Researcher: How does a small protein grip a helical surface where exposed hydrophobic side chains sit among charged ones? That is the problem posed by this site on a winged helix-turn-helix transcriptional regulator from Methanobrevibacter.

The target sequence is: MEEKLNKDEIWDLIGFIKISQTRYNTLKALEKDFLMPSEISRRTGIRTSQVSSALQKMKARGLVVCKNEHVRKGRIYMITEKGSMLLDMLDNNI

The starting minibinder, 66 residues long, is: SNNPFLNVDDDEEEEALEAFNEHMKELMKKAEERGRPDGELTREEPRAGIKEFIEGFRELLRRRRQ

Structure prediction before any mutation:
Amino acid sequence: MEEKLNKDEIWDLIGFIKISQTRYNTLKALEKDFLMPSEISRRTGIRTSQVSSALQKMKARGLVVCKNEHVRKGRIYMITEKGSMLLDMLDNNI
Amino acid sequence: SNNPFLNVDDDEEEEALEAFNEHMKELMKKAEERGRPDGELTREEPRAGIKEFIEGFRELLRRRRQ
């Protein structure tokens, strides 16, 4: 019984990140910290609007979650276990 | 690092994803032909194959802008 991800899903996620350095940098910033989009923007040098767009796409793929969905400003994001596994593959195996 | 990333525009994203998926399917098919059941790849094969894809697709994008 497979844990949660099959090979097709993993390769789709690898492609999803590999075509966008913005997505990778945004995801990497969340590796060890819970951050708001503005904080990610400050650490990465990427515009907050681009960070926010990347976060929404990655949230849709289960790579990050928003800790406080109901606020309109000051949303805090964290990486999921799936996102952390993906980063490990990207940094160490790919 | 020597593990590059693309940074495609929104209008290039669908094409880039399709090309990546086809590239990975081809890698898995070749691994299977070499006697690796279920298309299992060694770690070095995915790394090298993905790098080749990134470099090739980046060159494709460069040529379009000429």

Modeller: It has to cover the greasy parts while leaving polar groups a partner or access to water. The starting design approaches with an N-terminal loop and two helices. Every structure and outcome here is computed, with nothing measured in an assay. Each variant mutates the binder and is compared with the reference, the best design so far.

Researcher: Will the target be bound less tightly after R43L?

Modeller: Yes, far less tightly, by prediction. Arg43, in the binder's second helix, rests against the target's Asn93, and with leucine the complex cannot be placed reliably. A shorter, nonpolar side chain may be a poor match for that polar neighbour.

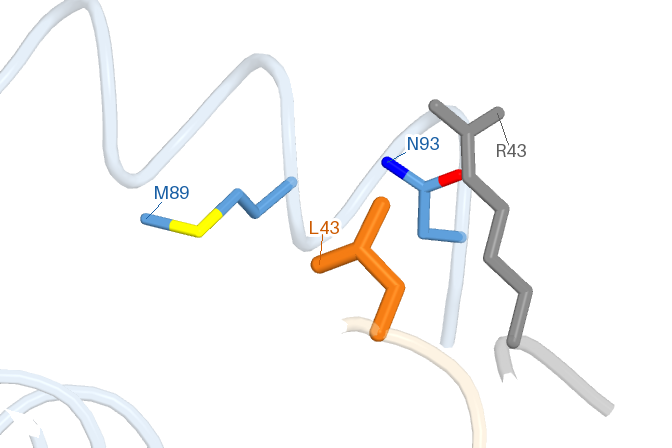
R43L near the target's Met89 and Asn93, with the old side chain gray, the new one orange and target residues blue. The close-ups each come from a single predicted structure, whose polar contacts are dashed; the text follows the consensus of the predictions, so the two can differ.

Researcher: Would the E13L variant bind less well than the reference?

Modeller: Yes, it is predicted to bind much less well. Glu13, in the first helix, forms salt bridges with the target's Arg23 and Lys57 and touches its Ile19. Leucine cannot pair with those charges, which probably explains why no dependable pose emerges.

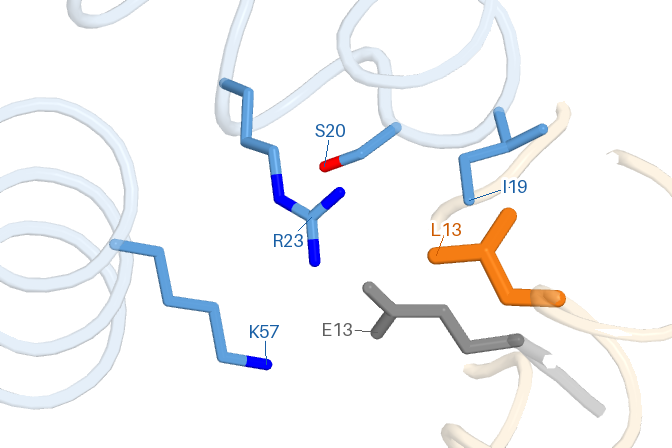
E13L laid onto the earlier design's pose, with the target's Ile19, Ser20, Arg23 and Lys57.

Researcher: Is binding better after F20M, or not?

Modeller: It is computed to be far worse. The binder's Phe20 lies against the target's Ile14 and Gly15, and methionine leaves the pose uncertain. Glycine exposes a flat stretch of helix, which a rigid ring plausibly covers better than a flexible chain.

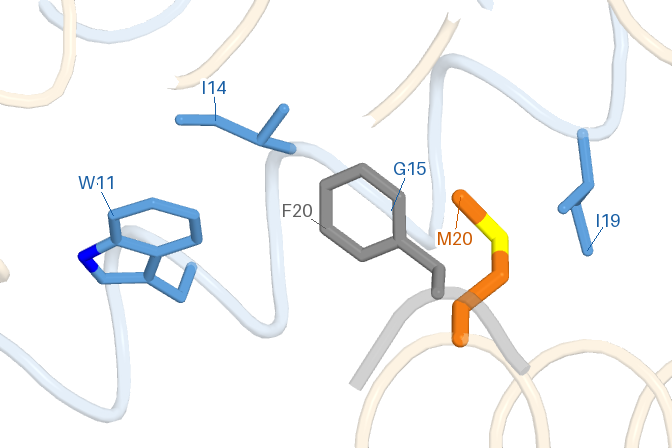
F20M with the target's Trp11, Ile14, Gly15 and Ile19.

Researcher: Does I50W loosen the hold on the target?

Modeller: Yes, greatly, in the prediction. Ile50, in the second helix, fits against the target's Lys18 and Ile94. Tryptophan gives no trustworthy complex, so I suspect its double ring is too large for that space.

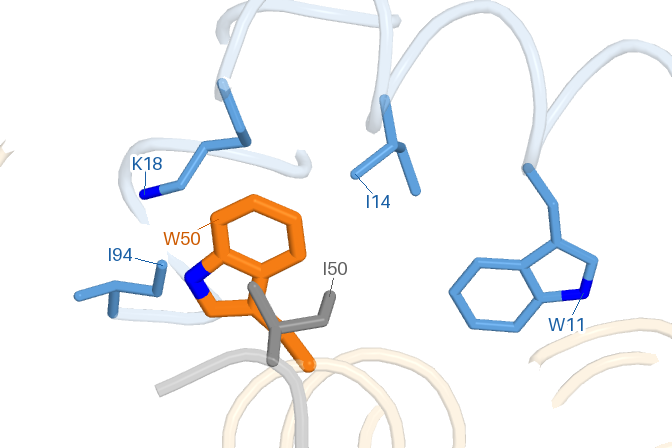
I50W with the target's Trp11, Ile14, Lys18 and Ile94.

Researcher: Would R47L bind less well than the reference?

Modeller: Yes, modelled binding falls sharply. Arg47 leans on the target's Ile94, whereas leucine meets Asn93 instead. The binder's loop shifts too: its Asn7 gains a backbone hydrogen bond with the target's Ile19, while its Leu6 loses one with Ser20. Arginine's long reach may help keep the binder seated.

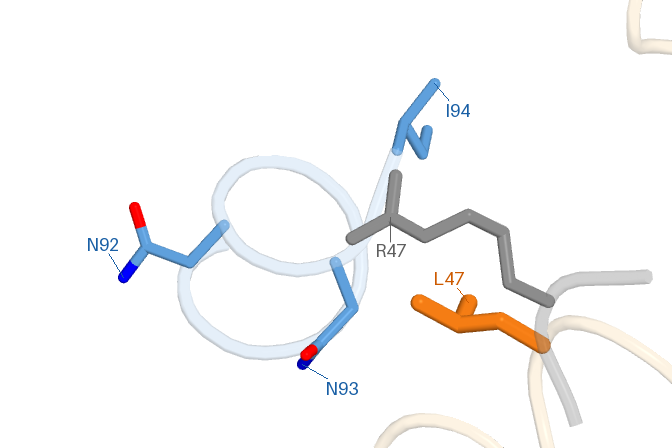
R47L with the target's Asn92, Asn93 and Ile94.

Researcher: Does E40K improve binding, or not?

Modeller: No, predicted binding is much worse. Glu40 sits in a binder loop without any persistent target contact, yet lysine leaves the docking unresolved. The contacts don't explain this, though a charge reversal can affect a protein's own fold or its attraction to a partner.

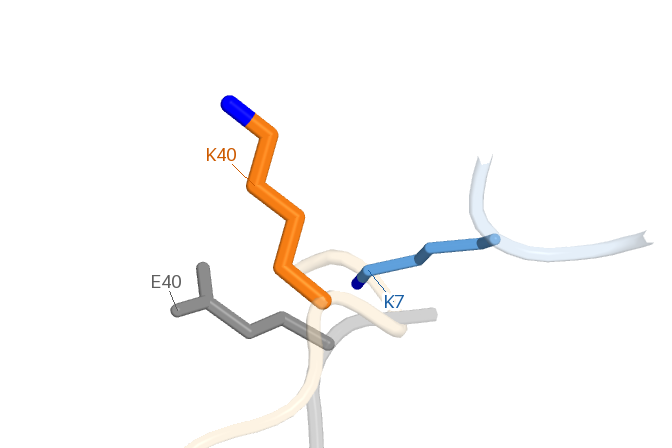
E40K laid onto the earlier design's pose, with the target's Lys7.

Researcher: Will the target be held less tightly after N3W?

Modeller: Yes, the predicted hold is weaker. Asn3, in the N-terminal loop, only grazes the target's Lys18 and Ile94, and tryptophan finds no lasting partner. It seems to add hydrophobic surface without burying it against the target.

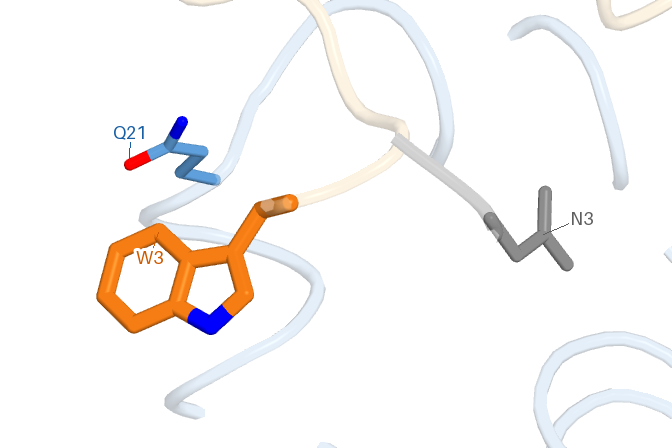
N3W with the target's Gln21, the old binder laid onto the new pose.

Researcher: Would the L6F variant be a poorer binder than the reference?

Modeller: Yes, it is expected to be far poorer. The binder's Leu6 makes backbone-to-backbone hydrogen bonds with the target's Lys18, Ser20 and Gln21, and nestles against Ile19. Phenylalanine yields no reliable pose. Its ring may keep the two backbones from meeting closely.

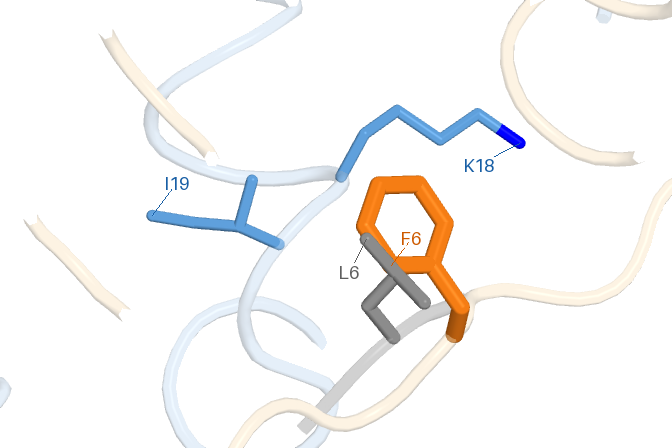
L6F with the target's Lys18 and Ile19.

Researcher: Is binding better after F5Y, or not?

Modeller: Better, yes, as predicted. In the binder's loop, Tyr5 touches the same target residues as Phe5: Ile17, Lys18, Gln21 and Tyr24. The hydroxyl may suit these partly polar surroundings, but no new hydrogen bond appears to explain the gain. This variant becomes the reference.

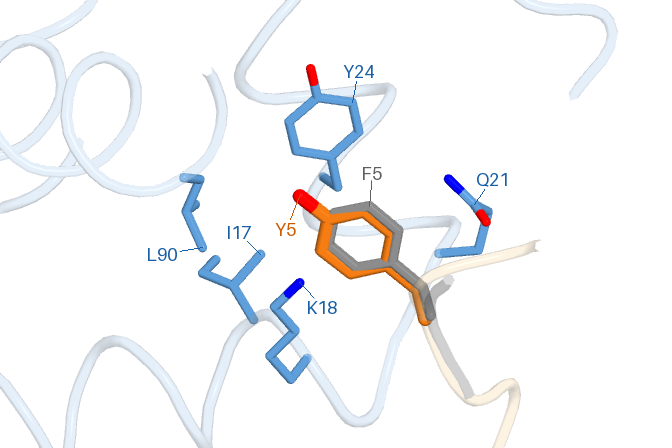
F5Y with the target's Ile17, Lys18, Gln21, Tyr24 and Leu90.

Researcher: Will L6W weaken binding?

Modeller: Yes, the computed loss is large. In this reference, Leu6 bonds through its backbone to the target's Lys18 and Gln21 and still contacts Ile19. Tryptophan, like phenylalanine, leaves no credible arrangement, suggesting again that a ring fits poorly here.

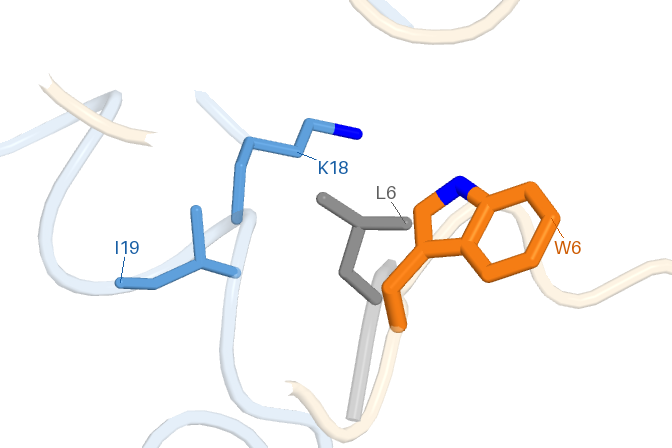
L6W with the target's Lys18 and Ile19.

Researcher: Would the L17H variant bind less well than the reference?

Modeller: No, it is predicted to bind better. Leu17, in the first helix, touches only the target's Ile19 in the reference. Histidine keeps that contact, extends over Asp12, Gly15 and Phe16, and hydrogen-bonds to Asp12's side chain and to the backbone of Asp12 and Phe16. A flat, polar ring apparently serves both packing and bonding.

Elsewhere, the binder's Asn21 gains a hydrogen bond to the target's Asp12, its Phe20 reaches Trp11 and its Asn7 meets Gln21, although its Val8 and Glu13 stop packing against Ile19. The reference now carries F5Y+L17H.

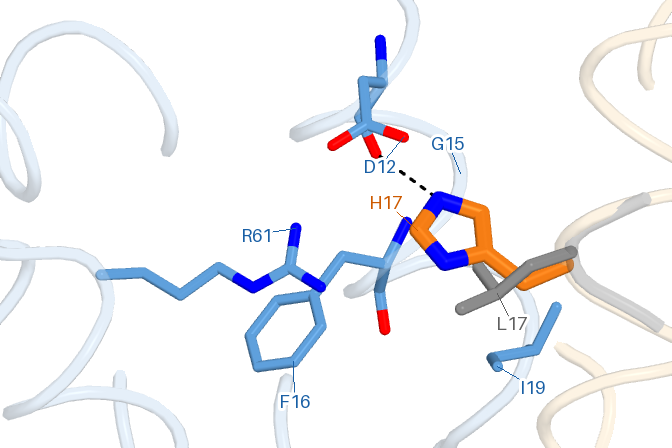
L17H with the target's Asp12, Gly15, Phe16, Ile19 and Arg61.

Researcher: Does E13W make binding better, or not?

Modeller: No, it is far worse in the model. Glu13's contacts are now just the salt bridges to the target's Arg23 and Lys57, and tryptophan gives no convincing pose. Both leucine and tryptophan remove the negative charge, so that charge is probably what matters.

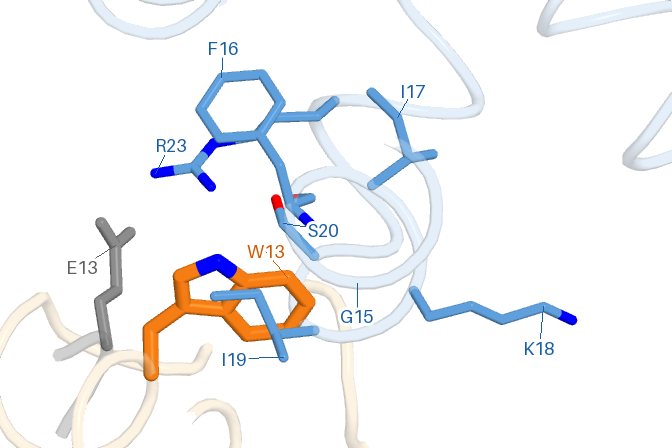
E13W laid onto the earlier design's pose, with target residues including Phe16, Ile19, Ser20 and Arg23.

Researcher: Will the target be bound less tightly after H17N?

Modeller: Yes, the predicted drop is steep. Asparagine loses histidine's hydrogen bonds and merely brushes the target's Gly15, Phe16 and Ile19. The binder's Asn7 also leaves the target's Gln21. New contacts do not compensate: the binder's Asp10 pairs with Lys57, its Glu13 returns to Ile19 and its Arg47 bonds to Asn93's backbone. Taken with leucine, this suggests the position needs histidine's size and polarity together.

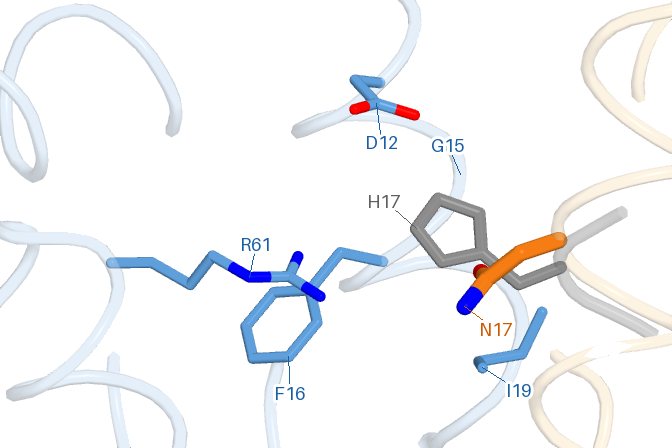
H17N with the target's Asp12, Gly15, Phe16, Ile19 and Arg61.

Researcher: Would L6V bind less well than the reference?

Modeller: Yes, much less well, according to the prediction. Valine still touches the target's Ile19 and keeps the backbone bond to Lys18, but loses those Leu6 makes to Ser20 and Gln21. The binder's Phe20 also parts from the target's Trp11. Valine is smaller than leucine, so excess bulk cannot be the only hazard. Side-chain shape probably determines how this backbone lines up.

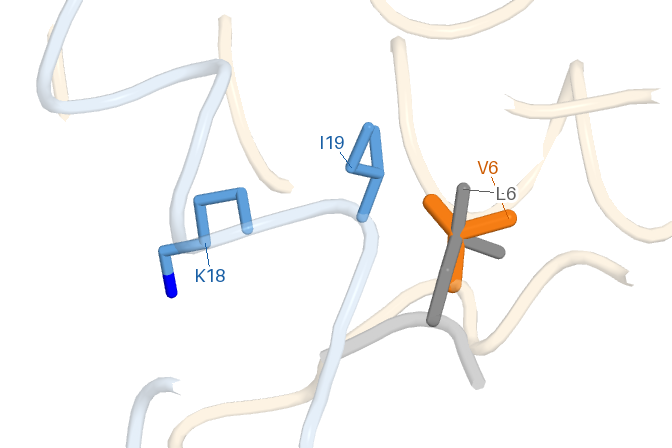
L6V with the target's Lys18 and Ile19.

Researcher: Is binding better after P46Q, or not?

Modeller: Better, yes, in the prediction. Gln46, in the second helix, contacts the target's Trp11 and Ile94, just as proline does. The gains lie elsewhere: the binder's Ile50 reaches Trp11, its Asn3 hydrogen-bonds to Gln21 and its Asn7 bonds to Thr22's backbone. Removing proline's constraint may let the helix settle more favorably. The reference becomes F5Y+L17H+P46Q.

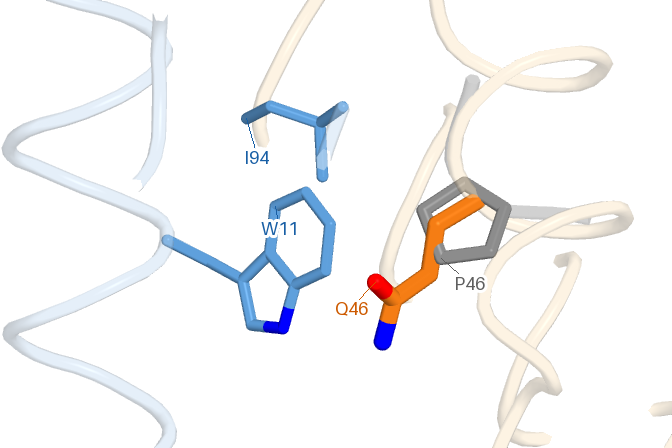
P46Q with the target's Trp11 and Ile94.

Researcher: Does L6A weaken the grip on the target?

Modeller: Yes, predicted binding is far weaker, and no reliable pose remains. Alanine could in principle make Leu6's backbone bonds to the target's Lys18, Ser20 and Gln21, but offers little to set against Ile19. With larger and smaller replacements all faring badly, leucine's particular fit seems to hold the loop in place.

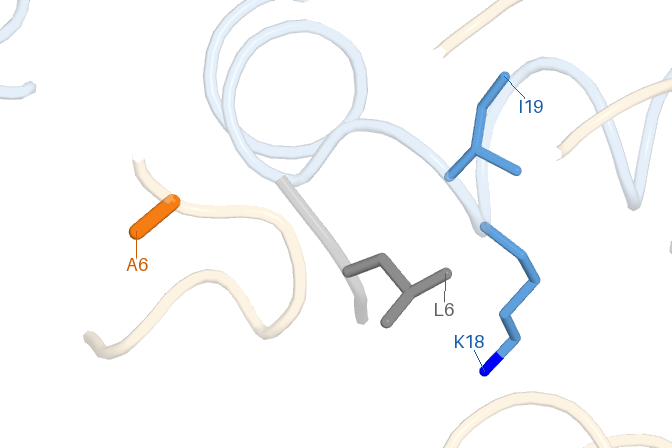
L6A laid onto the earlier design's pose, with the target's Lys18 and Ile19.

Researcher: Which design comes out best overall?

Modeller: F5Y+L17H+P46Q, which is predicted to bind far better than the starting design, with a confidently modelled interface.

Its sequence is: SNNPYLNVDDDEEEEAHEAFNEHMKELMKKAEERGRPDGELTREEQRAGIKEFIEGFRELLRRRRQ

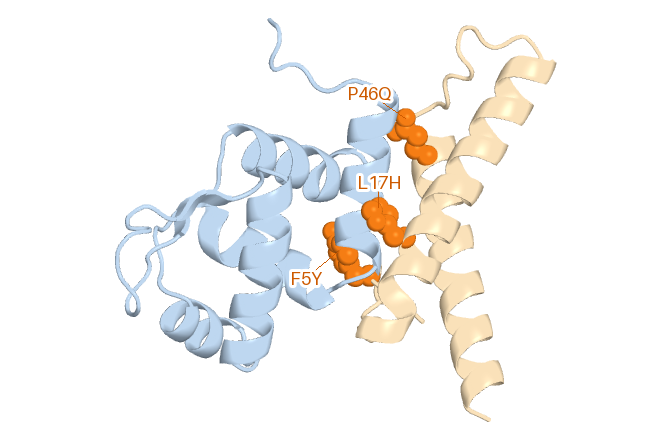
The whole final complex, with the target pale blue, the binder pale orange and the side chains that differ from the start as orange spheres.

Researcher: So what does this target want from a binder?

Modeller: The predictions favor a loop that pairs its backbone with the target's Lys18 to Gln21, supported by leucine at binder position 6 and tyrosine at 5. In the first helix, they favor glutamate at 13 facing the target's Arg23 and Lys57, histidine at 17 bonding to its Asp12, and phenylalanine at 20 covering its Ile14 and Gly15. The binder's Phe20, Met24, Met28, Gln46 and Ile50 gather around the target's Trp11, though the methionines are untested. In the second helix, the preference is for glutamine over proline at 46, isoleucine at 50, and arginines at 43 and 47 against the target's Asn93 and Ile94.

The predictions argue against swapping those charged residues for hydrophobic ones, putting tryptophan at binder positions 3 or 50, reversing the charge at 40, and making position 6 larger or smaller. They favor side chains that match the local shape and give the target's polar groups a partner.